Biochemist: A tryptophan, flanked by isoleucine and histidine, stands out in a loop at this site. The target is HisA1, a histidine biosynthesis isomerase from Ruegeria sp., and the binder is a nanobody.

Target: MMIYPTMELLDGRCVTLDKGNLDAPMIWHVDPVETAKGFAEAGAEWMHLTDFNALQGDSSNQDLVEELIRTAGLPIQLGGGIRSREQAEFWIEKGVGRVVIGTMAAYDPAAVAELAKYYPDQVVLAVDVWQGQVMTEGWRKSGAWTPEAFVKAFGNAPFAGILVTDIDSDMSDLDAQLGLISGLAEQAHSPVIASGVVRSKDDISRLKYLPNISGALVGRALFNKTITLEEAMETAQPNPEPVAEFL

Starting binder: EVQLVESGGGLVQPGGSLTLSCAASGFTFSSNYLAWYRQAPGKKRELVAGITSRGSTIYKDSVKGRFTISRDNAKNSVYLQMNSLRAEDTAVYYCATYSQDWKGTFDYWGQGTLVTVSS

This is the structural model for those sequences.
Amino acid sequence: MMIYPTMELLDGRCVTLDKGNLDAPMIWHVDPVETAKGFAEAGAEWMHLTDFNALQGDSSNQDLVEELIRTAGLPIQLGGGIRSREQAEFWIEKGVGRVVIGTMAAYDPAAVAELAKYYPDQVVLAVDVWQGQVMTEGWRKSGAWTPEAFVKAFGNAPFAGILVTDIDSDMSDLDAQLGLISGLAEQAHSPVIASGVVRSKDDISRLKYLPNISGALVGRALFNKTITLEEAMETAQPNPEPVAEFL
Amino acid sequence: EVQLVESGGGLVQPGGSLTLSCAASGFTFSSNYLAWYRQAPGKKRELVAGITSRGSTIYKDSVKGRFTISRDNAKNSVYLQMNSLRAEDTAVYYCATYSQDWKGTFDYWGQGTLVTVSS
């Protein structure tokens, strides 16, 4: 199972949001470029990056995101405010590894399915869930989609991944969150990536025993130092099968 | 104690230029993110420009290409060079940074310096 060290930006700072609340971010006292380089130095194969200014139509982080793409030393999957083919193509041309698309996918599934076909292995579908409904507009609007119907609407579109976030219940009901993610993973035709469920390495151990989960985002737990990136990646490694000894 | 003191505000004609300065003390300046925010009457305080500890910069779209943020770690100062000023740039400009605690929002703000762009 792959670990995606996760960085979230607001006004050029590394942040964590509680249920998407932009008015009271938790700010981490770290440099974004040095932090991303640290992910590469620790041996991460990918990082996840969310631009919360771009989610609001604000391009203030654009130069910093471009700098991260050039200098971090690992491929980036980028989310936030990618609402058209032109915006997706802009970031792909800048050298981002993958674009993460949620709101546009909810409003125009056919256009996003077409984009995934045109850019194989470069489009990630975001599925943000609140109380059984797919959320859009940075978790501000409940859409018309159940998570199951939303994933099904894309058929066999060749997404690089399906990123599932359950934002319900203040993260207090981990078993329900894992049930949702596992259920979507069983029906999906693309790899599923779990988001918002890793608080410790025990959660990583639970996730790697679930069938069809290809990766997990780890954000807050890295920044509050509950787990190191090295520990997360080590815990996520497949267990070797036992070798029977008859002597 | 953390202090941020802005200066350089004033009255300027459209198309003119100003340089804002923020003198900082009471923290390790070279390791902190610093930003300029502004607030026009009846509007929310908004980001203008930010600069990371390593010198990476961000800008609000409406000022990009006209404003330049910079820092001088030897003088514990951050600057905002404002060129091609417009009436819409009229606001009180604030220098800001955050505390070292992991739950911080911007905890430290200067008193502000008024910039008026008027013919």

How do they meet?

Structural biologist: All the structures and outcomes here are predicted, not measured. Numbering runs sequentially along each chain, with no antibody scheme. The binder's Y33 and Y37 hydrogen-bond to target D11, CDR2 reaches target D31, E34 and E67, and CDR3 lies along target I27, W28 and H29.

Biochemist: Rank R54S against the starting baseline. Which is predicted to bind more strongly?

Structural biologist: Neither; they look equivalent, so the baseline stays. This CDR2 arginine forms a salt bridge with target E34. Serine gives that up but hydrogen-bonds to target D31 through both backbone and side chain, which may compensate.

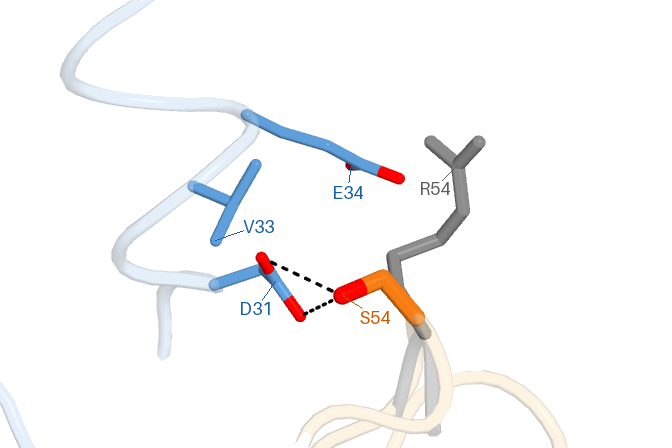
R54S beside target D31, V33 and E34, with the old side chain gray, the new one orange and target residues blue. Here and below, any dashes link polar atoms that lie close in one sampled model; only those that persist from model to model count as bonds in the text.

Biochemist: True or false: S31L and the baseline are predicted to bind about equally.

Structural biologist: False; predicted binding is far worse, and the replacement is dropped. The CDR1 serine has no steady target contact, and the leucine variant cannot be placed reliably, so contacts don't explain the loss.

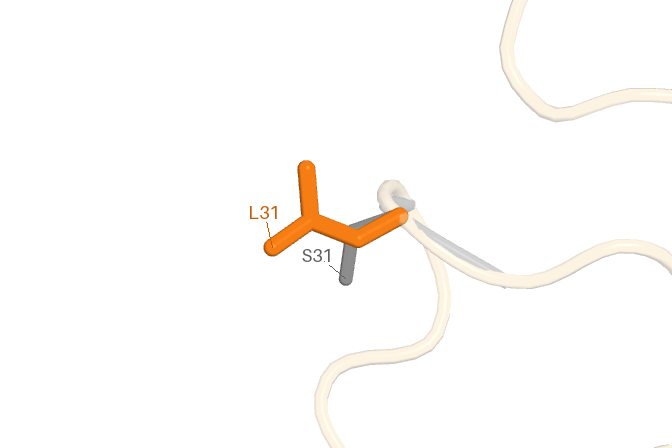
S31L, with the old binder laid onto the new pose and no target residue close enough to draw.

Biochemist: Is the computed effect of W102G+G104K on affinity positive, negative or null?

Structural biologist: Positive and large, making this the baseline. In CDR3, position 102 stops resting against target W28, and 104 loses its backbone hydrogen bond to target I27. Neither new residue holds a steady contact, but binder T105 now lies against target I27 and bonds to its backbone. Perhaps moving the flexible glycine lets the loop settle differently, though neither replacement can be credited alone.

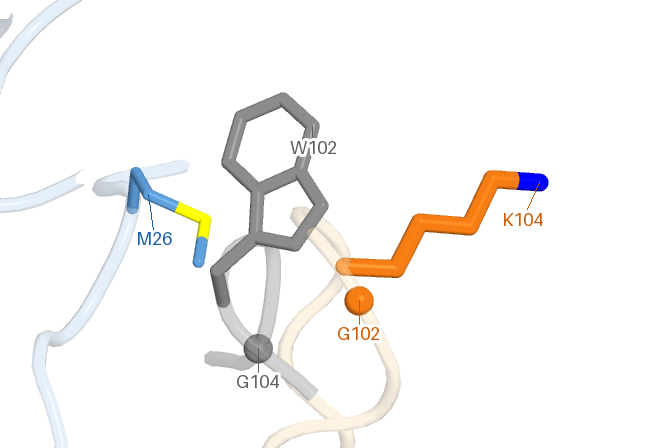
W102G+G104K near target M26, with the old binder laid onto the new pose.

Biochemist: How does predicted binding shift, if at all, with R54H?

Structural biologist: Downward, so arginine stays. Histidine touches target V33, bonds through its backbone to target D31, and trades the salt bridge with target E34 for a hydrogen bond. Serine loses that bridge without penalty, so the ring may simply fit less comfortably.

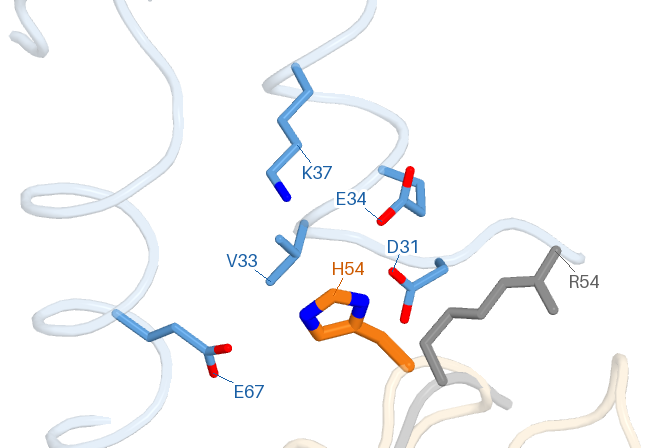
R54H among target D31, V33, E34, K37 and E67.

Biochemist: Which is modelled to bind more strongly, I58V+K64R or the baseline?

Structural biologist: They look alike, and the pair isn't kept. In CDR2, the smaller valine still meets target G12 and L64, exchanging target D11 for S60. The framework arginine preserves lysine's salt bridge to target D63 and adds a bond to target S59's backbone. Binder D61 and D101 gain contacts while T105 loses its hold, possibly an even trade.

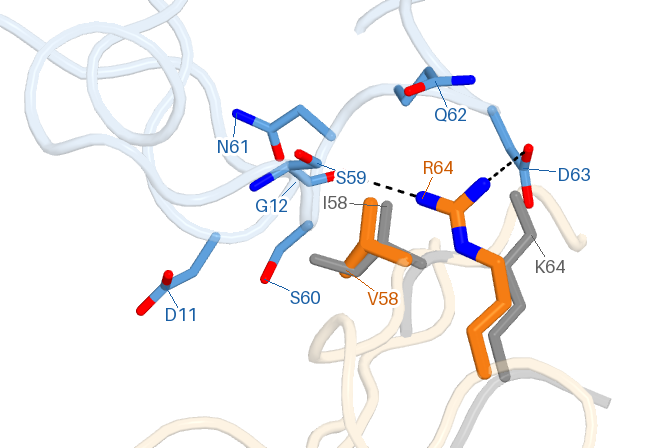
I58V+K64R with target D11, G12, S59, S60 and D63.

Biochemist: Suppose I claim R54G+K103S matches the baseline in predicted binding.

Structural biologist: True, near enough, and the baseline stands. Glycine exchanges the bridge to target E34 for a backbone bond to target D31, and binder T52 meets target P32. In CDR3, K103 only grazes target M26, so a serine with no steady contact probably sacrifices little.

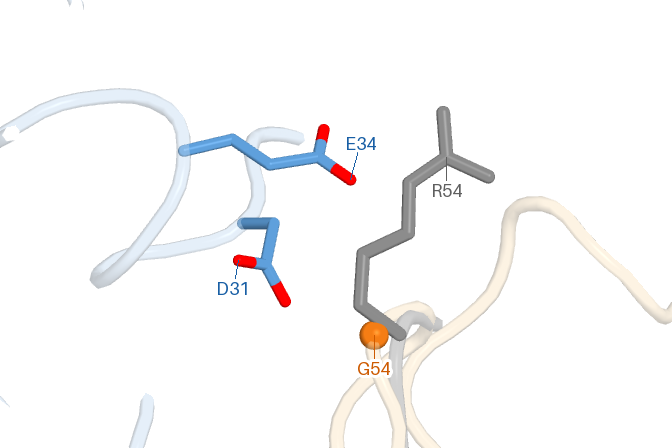
R54G beside target D31 and E34.

Biochemist: Does S53Q+I58V+K60M have a positive, negative or null effect on predicted affinity?

Structural biologist: Strongly negative, so it is discarded. In the baseline, binder S53 brushes target D31, framework K60 brushes target S60, and binder I58 rests on target D11, G12 and L64. The variant has no trustworthy pose, leaving no contacts to compare and no single replacement to blame.

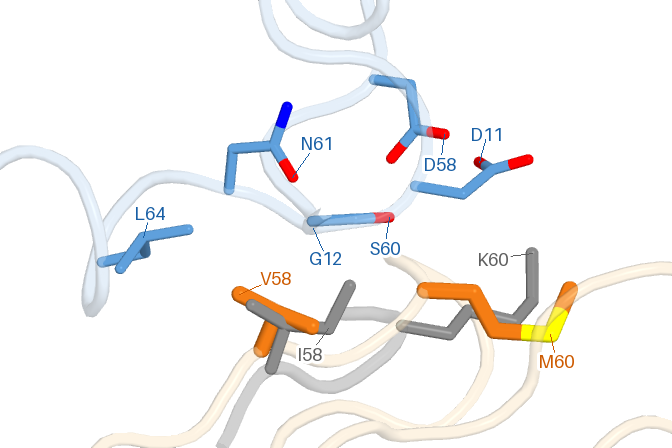
I58V+K60M with target D11, G12, S60 and L64.

Biochemist: Does modelled binding move with R54G+K64R+K103E?

Structural biologist: It moves upward, and all three enter the baseline. Binder G54 again bonds to target D31 instead of bridging to E34, and binder R64 keeps target D63 while reaching target S59's backbone. Where lysine merely skims target M26, binder E103 nestles against target M26, W28 and N224, hydrogen-bonds to that asparagine and forms a salt bridge with target R220. Offering that arginine an opposite charge plausibly helps, but no trial isolates it.

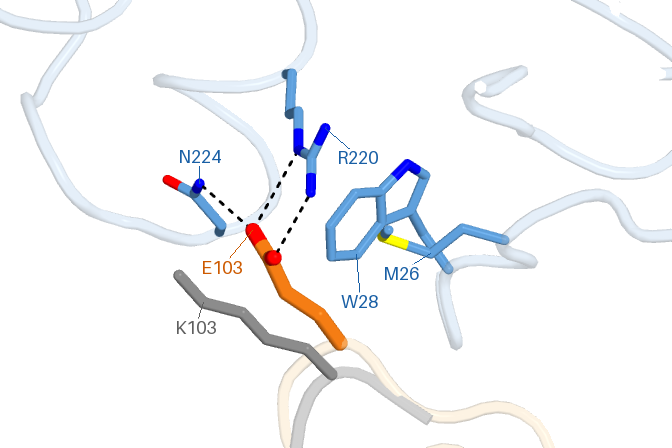
K103E with target M26, W28, R220 and N224.

Biochemist: Rank I58V alone against this baseline.

Structural biologist: Their predicted binding is equivalent, so isoleucine stays. Valine again swaps target D11 for S60 while retaining target G12 and L64. Binder Y59 gains a backbone bond with target S60, but binder N32 and Y98 lose contact with target H29. Either branched hydrophobe seems to suit this patch.

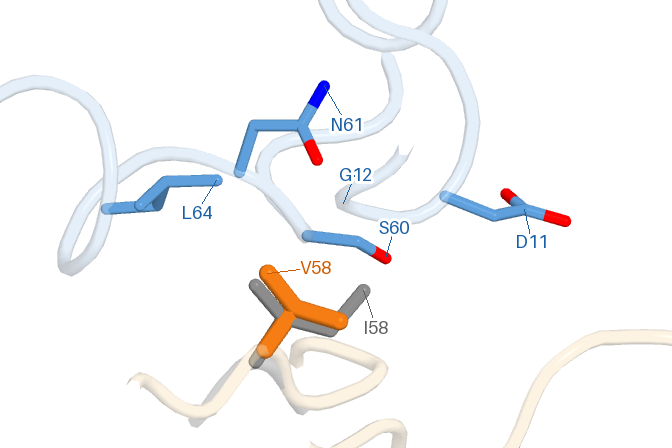
I58V with target D11, G12, S60 and L64.

Biochemist: True or false: S53Q+D101E leaves expected binding about the same.

Structural biologist: True, and neither is kept. Glutamine reaches farther than serine, lying against target D31 and bonding to target V30's backbone, although the same contacts with target H29 disappear. Neither acid at CDR3 position 101 engages the target steadily.

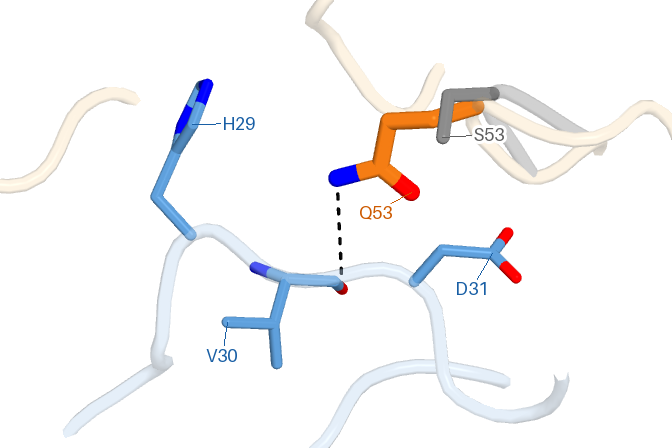
S53Q beside target H29, V30 and D31.

Biochemist: And S53Q+K60R+S99T: positive, negative or null?

Structural biologist: Null for predicted affinity, so the baseline holds. Glutamine leans on target D31 without the bond to target V30, and those contacts with target H29 are again lost. Binder R60, like lysine, only skims target S60. Neither serine nor threonine at CDR3 position 99 has a lasting contact.

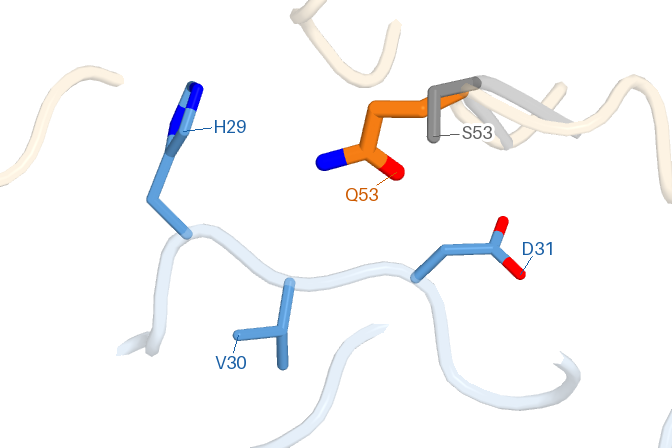
S53Q with target H29, V30 and D31.

Biochemist: What shift, if any, is predicted for F29V+S53Q+D101E?

Structural biologist: None to speak of, and the baseline remains. Glutamine engages target V30 and D31, while binder positions 29 and 101 lack steady contacts before and after. Binder Y33 gains packing against target D11, and binder N32 loses its bond to target H29, perhaps cancelling the gains.

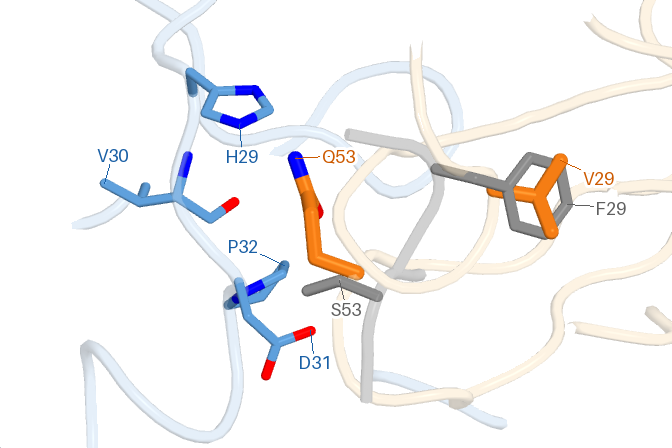
F29V+S53Q with target H29, V30, D31 and P32.

Biochemist: Which is predicted to bind more strongly, F29V+S53Q+I58V or the baseline?

Structural biologist: The variant, slightly, and it becomes the baseline. Binder Q53 engages target V30 and D31, and binder V58 keeps target G12 and L64 but releases D11. Binder Y59 pairs backbones with target S60, while binder N32 lets go of target H29. CDR1 position 29 still has no steady contact. Since S53Q+I58V has not yet been considered by itself, the valine there is hard to judge.

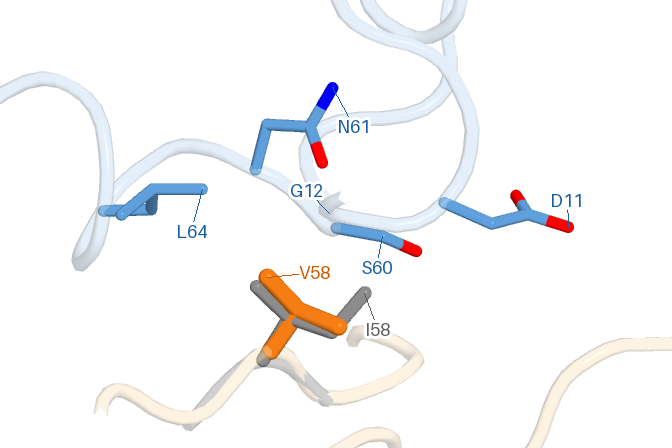
I58V with target D11, G12, S60 and L64.

Biochemist: Then set that result aside and take the trial that precedes it. Does S53Q+I58V match the baseline that lacks all three?

Structural biologist: Yes, predicted binding is about equal, so that pair alone isn't kept. Its contacts are similar, except that binder V58 also touches target S60 and binder Y98 loses target H29. With F29V added, that tyrosine contact survives, suggesting a small, indirect benefit in this combination. F29V+S53Q+I58V is what carries forward.

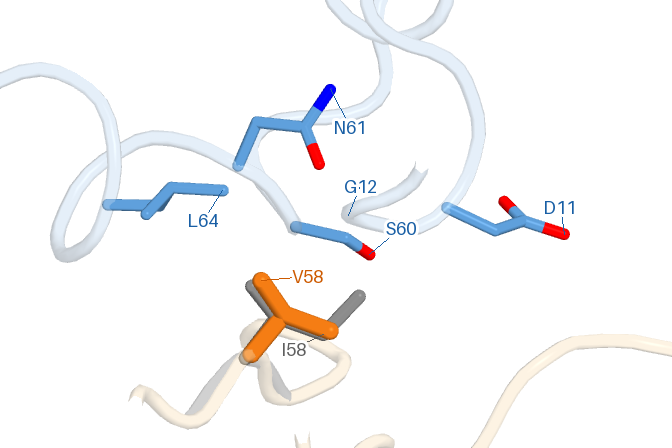
I58V among target D11, G12, S60, N61 and L64.

Biochemist: Which design is best overall?

Structural biologist: F29V+S53Q+R54G+I58V+K64R+W102G+K103E+G104K, which has a confidently modelled interface and is predicted to bind far better than the start.

Final binder: EVQLVESGGGLVQPGGSLTLSCAASGFTVSSNYLAWYRQAPGKKRELVAGITQGGSTVYKDSVRGRFTISRDNAKNSVYLQMNSLRAEDTAVYYCATYSQDGEKTFDYWGQGTLVTVSS

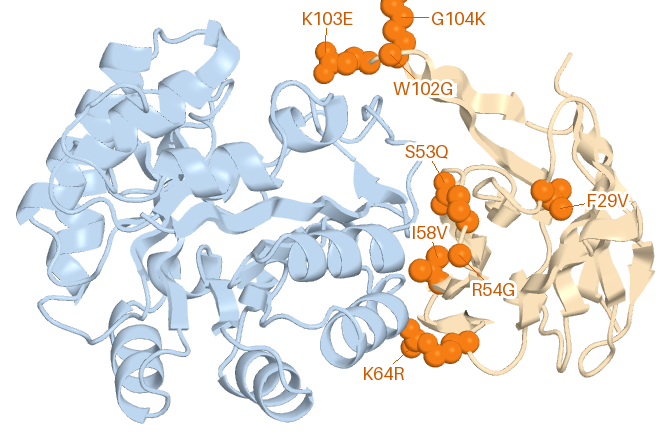
The final complex, with the target pale blue, the binder pale orange and side chains that differ from the start as orange spheres.

Biochemist: What does this target want from a binder?

Structural biologist: The predictions favor a CDR3 that follows the target's M26 to H29 loop using aromatic Y98 and polar Q100 and T105, with an acid at binder 103 facing target R220. Binder G102 and K104 are favored as a pair. Binder Y33 and Y37 hold target D11, and binder S56 bonds to target E67, though none of these is varied.

Elsewhere on the binder, the favored design has a branched hydrophobe at 58 against target G12 and L64, a positive charge at 64 for target D63, and glutamine at 53 beside target V30. Position 54 accepts arginine, serine or glycine. The predictions argue against histidine there, leucine at binder 31, and the combination S53Q+I58V+K60M.